Engineer: How does a binder grip a site where greasy rings sit among acidic side chains and polar backbone groups? The target is the Phage-Barnase-EndoU-ColicinE5/D-RelE like nuclease 4 domain-containing protein from Listeria, possibly just one domain.

Target: MLQQLTAGHAFFKEHFVNKRVIYFYKEKHEIKQFSIYMVKTNFMHLCGVKYRGGAGSFYHDIQNKTLRIDDIEAKSDGTTTQKLQVLPLLHELVNKHVKVCSQGHYLRLTYDKAIRSNKSILAITLKYASTDKYVPTSLLNLRNGKYDTLTPSFPVICIIRECLATKERVYLLYEEKHRSEMEPFLNDDKVFA

Starting minibinder, 63 residues: MRFTTMFAGREFDVVGRIAEARNAKGRLREARVYTYTDVADPRRVVIIIYFPDGSRQIKKLRR

Predicted starting complex, target first:
């Protein structure tokens, strides 16, 4: 448990906390984009646990290595173990094999989009918030085969991480073969302010 | 080529075409020209011209 939480936290802190992560994907011949915004308190929910001090204390206690295992409660729906198995694999959602799923349903969970690994490993479902902004709702373990019913997916061709505080941008995925078709999307917001 | 995209929290309708344009040295070159029209304020237009050498020109207009 603690080892899986530590690995997932390190990745989540580096790539999602106080960041805008912009995914560009191809649907038919059209390039589309959306942004994922996450906060520290999302981490507890992605882990599928409850913590006595709440989601903020959960994140803080992991970061400071003061996490109390006795204060962790698994969810009664049985998903905690499944989520922890794939939590160390969040890096699979920021590479060239990532796909974007359109709006759909899984059991009683509705989602407006999802990002998924190409192989049946993991997905994060997303809810529309505003304009191009999406926020996470659930981490799914796809290894049990039930998630073969996720909506059809589209290839991601570029991923940009933008620090919300500094506006610095880093390419997490960029391939030269897409340079020409991506150029109209890669301008600085200041050009359009 | 036509699409929409987001910049600075605003939505833009984009039209892309190939056209001749003069570069910074005054030479006529085949360029990729993108016209961005602000959906919420269609009088606001940004034109970006990409030249084969990797340079670009940006023109901001209010119609």
């Amino acid at each position: 448990m603690l080892q899986q939480l530590t690995a997932g936290h390190a990745f989540f802190k580096e790539h999602f906390v106080n960041k805008r992560v912009i995914y560009f994907y191809k649907e038919k011949h059209e390039i589309k984009q959306f942004s994922i915004y996450m906060v520290k308190t999302n981490f507890m929910h992605l882990c599928g646990v409850k913590y006595r001090g709440g989601a903020g204390s959960f994140y803080h206690d992991i970061q400071n290595k003061t996490l109390r295992i006795d204060d962790i409660e698994a969810k009664s729906d049985g998903t905690t173990t499944q989520k922890l198995q794939v939590l160390p694999l969040l890096h699979e959602l920021v590479n060239k094999h990532v796909k974007v799923c359109s709006q759909g349903h899984y059991l009683r969970l509705t989602y407006d989009k999802a990002i998924r690994s190409n192989k049946s490993i993991l997905a994060i479902t997303l809810k529309y918030a505003s304009t191009d902004k999406y926020v996470p709702t659930s981490l799914l373990n796809l290894r049990n085969g039930k998630y073969d019913t996720l909506t059809p997916s589209f290839p991601v061709i570029c991923i940009i991480r933008e620090c919300l505080a500094t506006k610095e941008r880093v390419y997490l995925l960029y391939e030269e073969k897409h340079r020409s078709e991506m150029e109209p999307f890669l301008n600085d917001d200041k050009v359009f302010a | 080529m036509r699409f929409t995209t987001m910049f600075a929290g605003r939505e833009f309708d984009v039209v892309g075409r190939i056209a001749e344009a003069r570069n910074a040295k005054g030479r006529l070159r085949e360029a990729r020209v993108y016209t961005y029209t602000d959906v919420a304020d269609p009088r606001r237009v940004v034109i970006i011209i990409y030249f084969p050498d990797g340079s670009r020109q940006i023109k901001k207009l209010r119609r």

Analyst: All structures and outcomes here are computed, not measured. The binder's strands face the target's C-terminal stretch, Glu183 to Ala193. Gln33 and all residues numbered above 63 are the target's; the others named are the binder's. Each step mutates the parent, the best design so far.

Engineer: Where does the T5V, F7A, L12-bearing variant, that is, T5V, F7A and F12L together, land relative to the start?

Analyst: Far above it in the predictions, so it becomes the parent. On strand 1, Val5 keeps threonine's packing against Phe185 but loses its hydrogen bond to Gln33. Ala7 gives up Phe185 and Asn187 yet still touches Phe192, as does Leu12 on strand 2. Met6 gains packing and a backbone hydrogen bond with Gln33, and Ala8 reaches Phe192. Smaller side chains may let the sheet settle closer, though no single mutation can take credit.

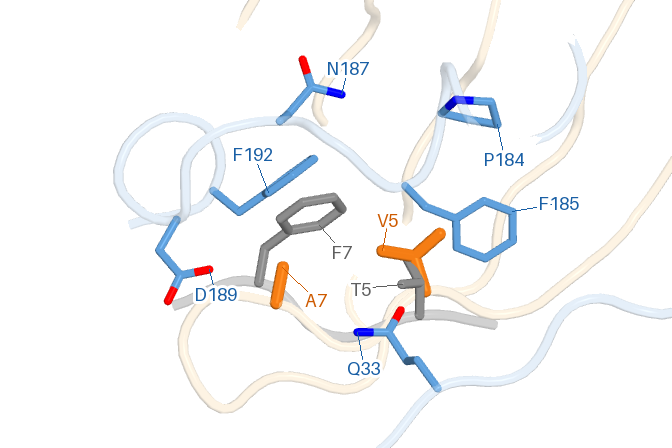
F7A and T5V near Gln33, Phe185 and Phe192, with old side chains gray, new ones orange and target residues blue. These views use one predicted model apiece and draw its polar contacts as dashes; the discussion ignores those that don't recur across predictions.

Engineer: What would you expect from A7K, A40E and V46I?

Analyst: Much weaker predicted binding, with no reliable pose. Ala7 and strand 4's Val46 both touch Phe192 in the parent, while loop residue Ala40 has no steady partner. A long, charged lysine probably suits that ring poorly.

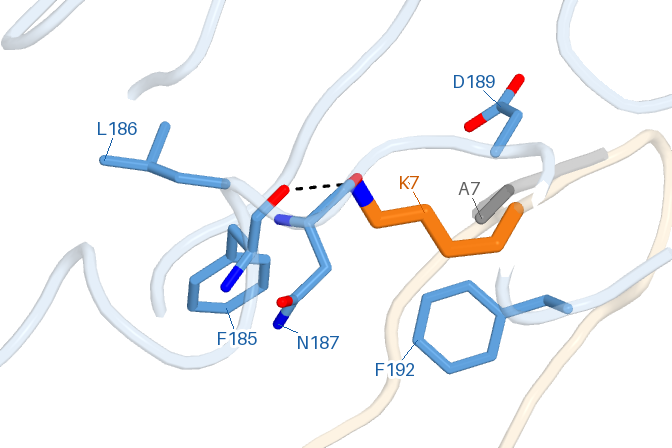
A7K near Phe185, Asn187 and Phe192.

Engineer: What do Y34H, I48V and Y50K do to the strength of the complex?

Analyst: They are predicted to weaken it greatly, leaving the binder's placement uncertain. The parent's Tyr34 and Tyr50, on strands 3 and 4, both hydrogen-bond to Glu183, and Ile48 rests against Asn187 and Phe192. Lysine's attraction to glutamate may not repay the lost shape and hydroxyls.

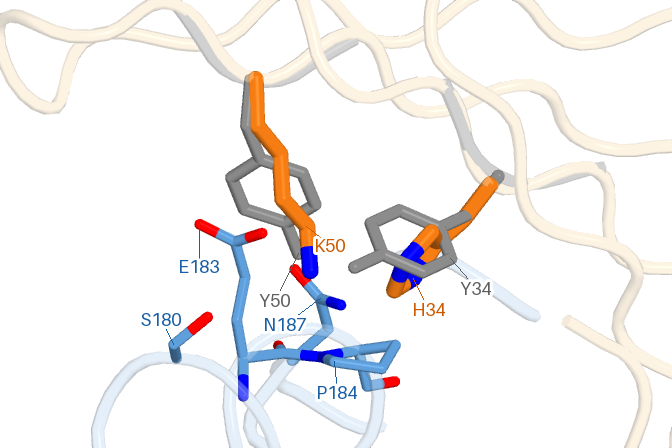
Y50K and Y34H overlaid on the parent's pose, near Glu183, Pro184 and Asn187.

Engineer: Would you expect R10K, L12K and Y50W to destabilise the complex?

Analyst: Yes, severely; no dependable arrangement is predicted. Arg10, on strand 2, normally bonds to Phe192's backbone while Leu12 packs against that residue. Lys12 would put charge there, and tryptophan lacks the hydroxyl of Tyr50, which bonds to Asn187 and Glu183's backbone.

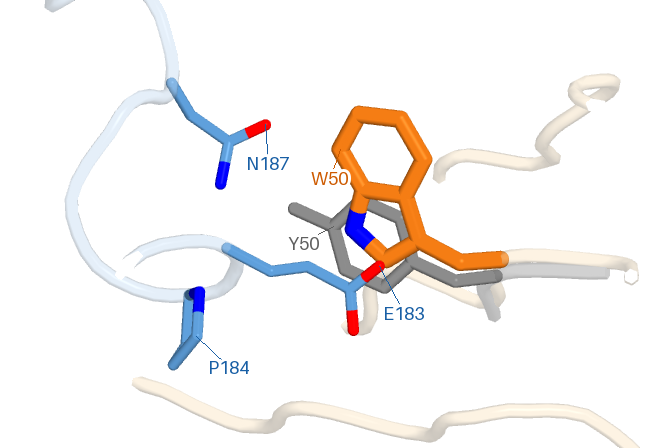
Y50W overlaid on the parent's pose, near Glu183 and Asn187.

Engineer: Do E30R and R44F reduce affinity?

Analyst: No, predicted affinity rises, and this becomes the parent. On strand 4, Arg44's hydrogen bonds to the backbone of Phe192 and Ala193 give way to Phe44 packing against Phe192. Tyr34 loses its bond to Glu183, and Ile48 its contact with Asn187. Position 30, on strand 3, has no steady contact either way. Covering Phe192 plausibly helps, but the two effects aren't separated.

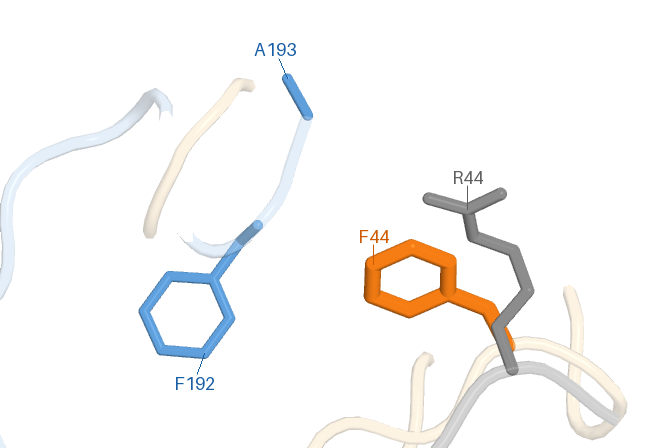
R44F beside Phe192 and Ala193.

Engineer: Do V5L, E11L and L12F give better affinity than this parent has?

Analyst: No, far poorer predicted affinity, in a different pose. Leu5 meets Tyr171 instead of Phe185, the previously unengaged position 11 on strand 2 meets Val170, and position 12 loses Phe192. Extra bulk may spoil the original fit.

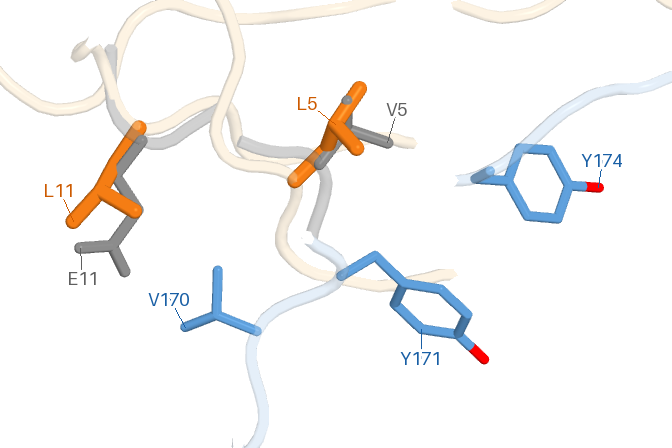
V5L and E11L near Val170 and Tyr171, with the parent overlaid on the variant's pose.

Engineer: Where does the variant with V15E, Y36F and A40E land?

Analyst: Far below the parent, with no convincing modelled pose. Neither Val15, on strand 2, nor Ala40 steadily touches the target. Tyr36, on strand 3, bonds to Pro184's backbone, which phenylalanine cannot do. The added glutamates might also repel this acidic site.

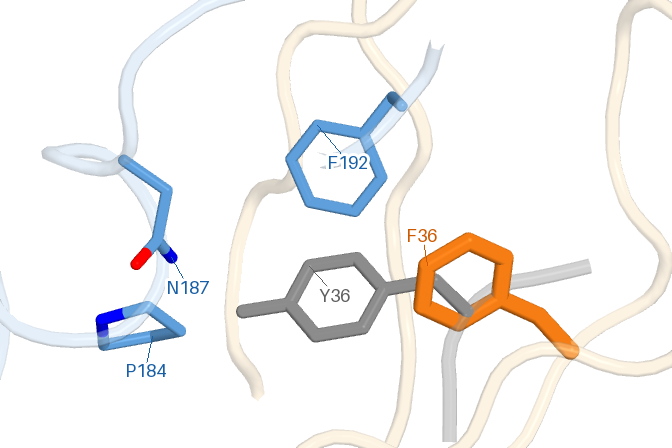
Y36F overlaid on the parent's pose, near Pro184 and Phe192.

Engineer: What would you expect from M6N and R10Y?

Analyst: Expect much weaker binding, with the docking unresolved. Met6 lies against Gln33, Thr131 and Asp132, which short asparagine may struggle to span. Tyrosine may also miss Arg10's bond to Phe192's backbone.

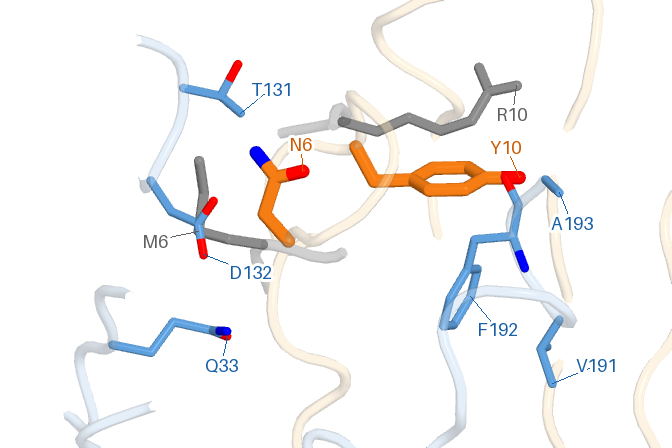
M6N and R10Y overlaid on the parent's pose, near Gln33, Thr131 and Phe192.

Engineer: What do G9D, R10Q and R32N do to the complex?

Analyst: They weaken it sharply in the predictions, and no clear pose emerges. Strand 3's Arg32 supplies a salt bridge to Glu183 that asparagine cannot, Arg10 holds the target's backbone, and loop residue Gly9 only grazes Thr131. Removing two positive charges and adding a negative one probably suits this site badly.

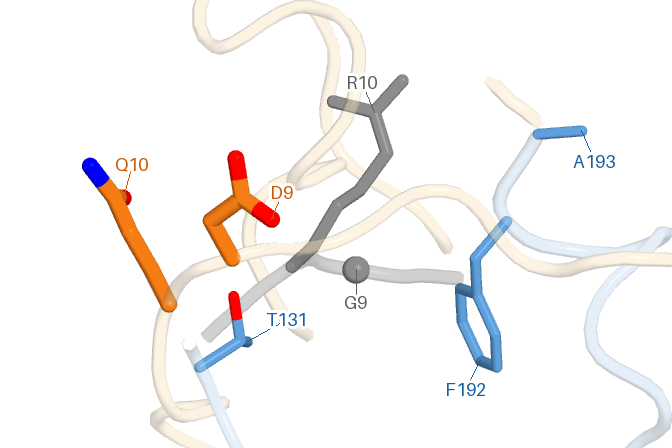
R10Q and G9D overlaid on the parent's pose, near Thr131 and Phe192.

Engineer: Would A8L and L12F destabilise the complex?

Analyst: Yes, the predicted loss is large. Loop residue Leu8 keeps alanine's contacts, including the backbone bond to Asp189, and adds Ala193. Phe12 still touches Phe192, but Ile48 no longer does. Crowding is possible, though these contacts hardly explain so large a drop.

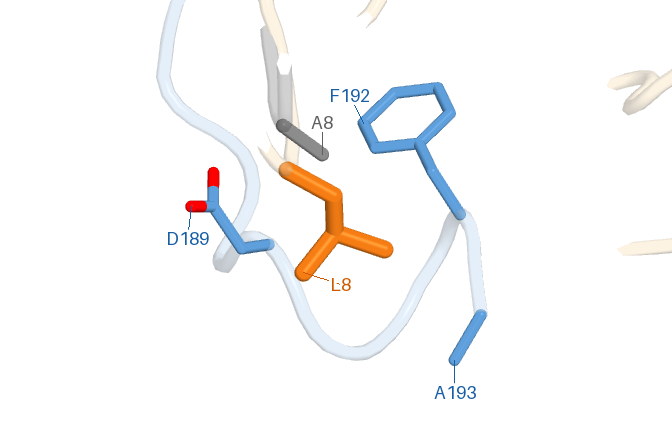
A8L beside Asp189, Phe192 and Ala193.

Engineer: Do M6V, Y50F and K60I reduce affinity?

Analyst: Yes, computed affinity falls steeply. Val6 keeps the backbone bond to Gln33 but loses Thr131. Phe50 still touches Glu183, without tyrosine's hydrogen bonds. On strand 5, Lys60's bonds to the backbone of Lys190 and Val191 vanish, and Ile60 merely brushes Val191. New contacts from Tyr36, Ile48 and Arg62 apparently don't compensate.

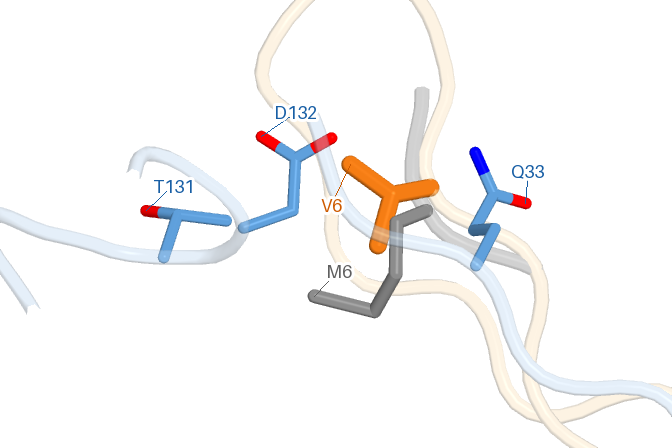
M6V beside Gln33, Thr131 and Asp132.

Engineer: Do F3V and A7L give better affinity than the parent's?

Analyst: No, it is predicted to be far poorer, with no trustworthy pose. Phe3, on strand 1, covers Pro184 and Phe185. Valine offers less surface there, while leucine may overfill Ala7's space beside Phe192.

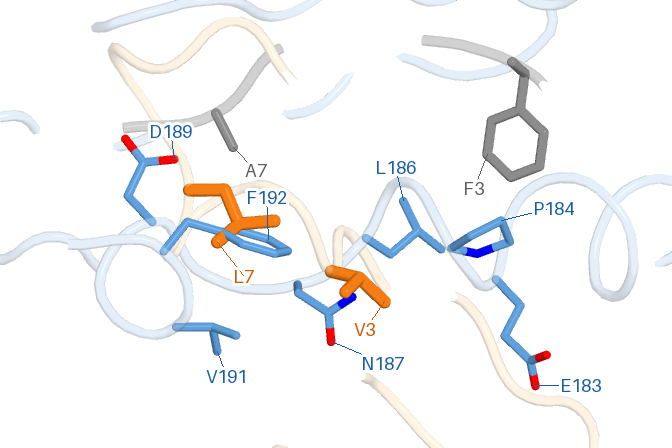
F3V and A7L overlaid on the parent's pose, near Pro184 and Phe192.

Engineer: Where does the variant with F3Y and R56Q land?

Analyst: Far below the parent, in a different predicted pose. Position 3 loses Pro184 and Phe185, and position 56, on strand 5, loses its hydrogen bond to Asn187. Neither finds a steady new partner. The hydroxyl may be unwelcome on that nonpolar patch, or glutamine too short.

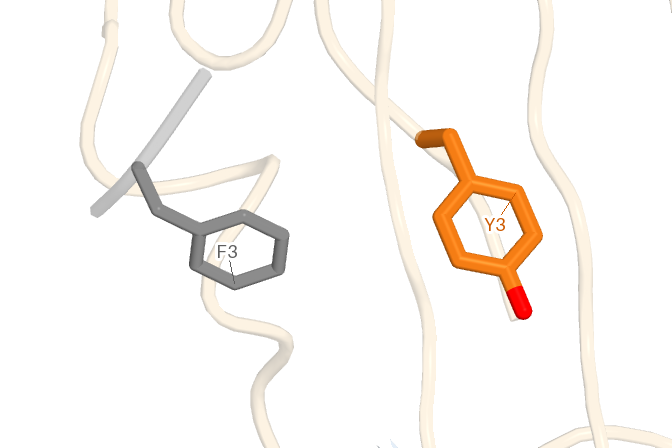
F3Y, with the parent overlaid on the variant's pose and no target residue near enough to draw.

Engineer: What would you expect from M6K, A8L and Y36M?

Analyst: Expect much weaker binding, without a settled pose. Methionine cannot reproduce Tyr36's bond to Pro184, lysine brings charge where Met6 packs, and Leu8 may again crowd Phe192. Any could contribute.

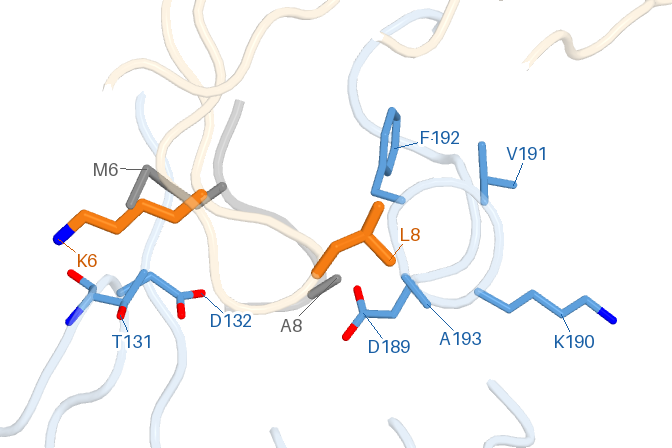
A8L and M6K overlaid on the parent's pose, near Asp132, Asp189 and Phe192.

Engineer: What do V5T, M6R and A7K do to the complex's strength?

Analyst: They cut its predicted strength heavily, and the geometry becomes uncertain. Three nonpolar strand 1 residues, touching Phe185, Gln33 and Phe192 respectively, turn polar or charged. Despite the nearby aspartates, this edge seems to prefer packing to positive charge.

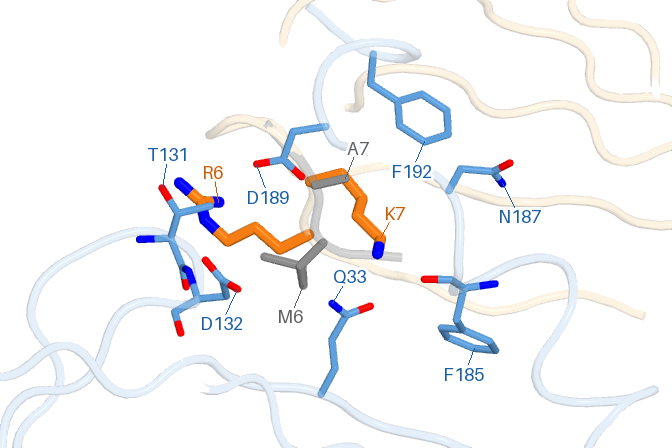
A7K and M6R overlaid on the parent's pose, near Asp132, Asp189 and Phe192.

Engineer: Would you expect Y34W and K60R to destabilise the complex?

Analyst: Yes, greatly, and the modelled pose shifts. Trp34 keeps Pro184, adds Glu181 and Glu183, and bonds to Ser180's backbone. Arg60 keeps only the bond to Val191. Meanwhile Val5 loses Phe185 and Met6 loses Gln33, so the local gains seem to cost strand 1 its seating.

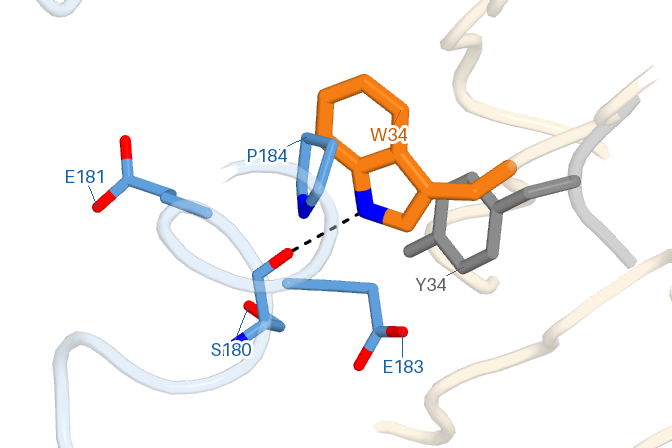
Y34W beside Ser180, Glu181, Glu183 and Pro184.

Engineer: Do Y36E, R56W and K60L reduce affinity?

Analyst: Yes, predicted affinity drops sharply, with no credible docking. The replaced side chains hydrogen-bond to Asn187 and the backbone of Pro184, Lys190 and Val191. Those bonds are probably lost, and Glu36 would put charge against Phe192.

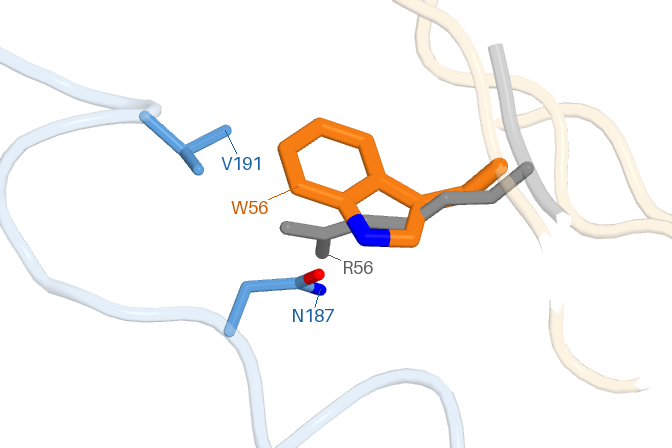
R56W overlaid on the parent's pose, near Asn187 and Val191.

Engineer: Which design comes out best overall?

Analyst: The one carrying T5V, F7A, F12L, E30R and R44F. It is predicted to bind far better than the start, with a confidently modelled interface.

Final sequence: MRFTVMAAGRELDVVGRIAEARNAKGRLRRARVYTYTDVADPRFVVIIIYFPDGSRQIKKLRR

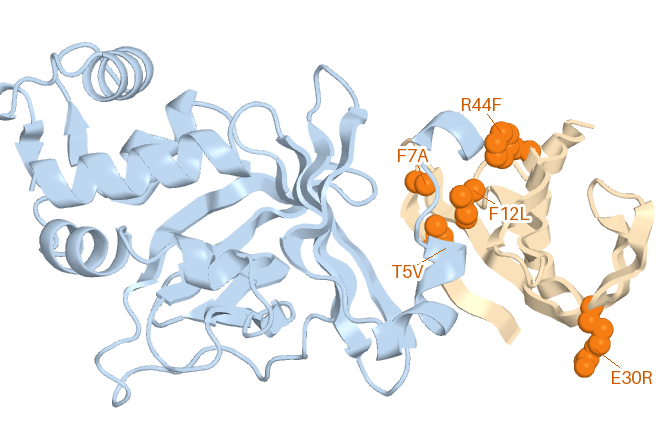
The final complex, with the target pale blue, the binder pale orange and side chains differing from the start as orange spheres.

Engineer: What does this target want from a binder?

Analyst: The predictions favor a closely fitted nonpolar cradle for the target's Phe192: small Ala7 and Ala8, aliphatic Leu12, Val46 and Ile48, and aromatic Tyr36 and Phe44. Nonpolar Phe3 and Val5 cover the Pro184–Phe185 patch, Ile58 meets Val191, and flexible Met6 spans Gln33, Thr131 and Asp132.

Around that packing, they favor hydrogen-bond donors for the target's backbone and Asn187, namely Tyr36, Tyr50, Arg10, Arg56 and Lys60, plus Arg32's charge opposite Glu183. They disfavor extra bulk at binder positions 7, 8, 12 and 34, charge inside the cradle, and stripping away those donors, although Arg44 proves replaceable. Because the mutations come in groups, each single-position preference remains an inference.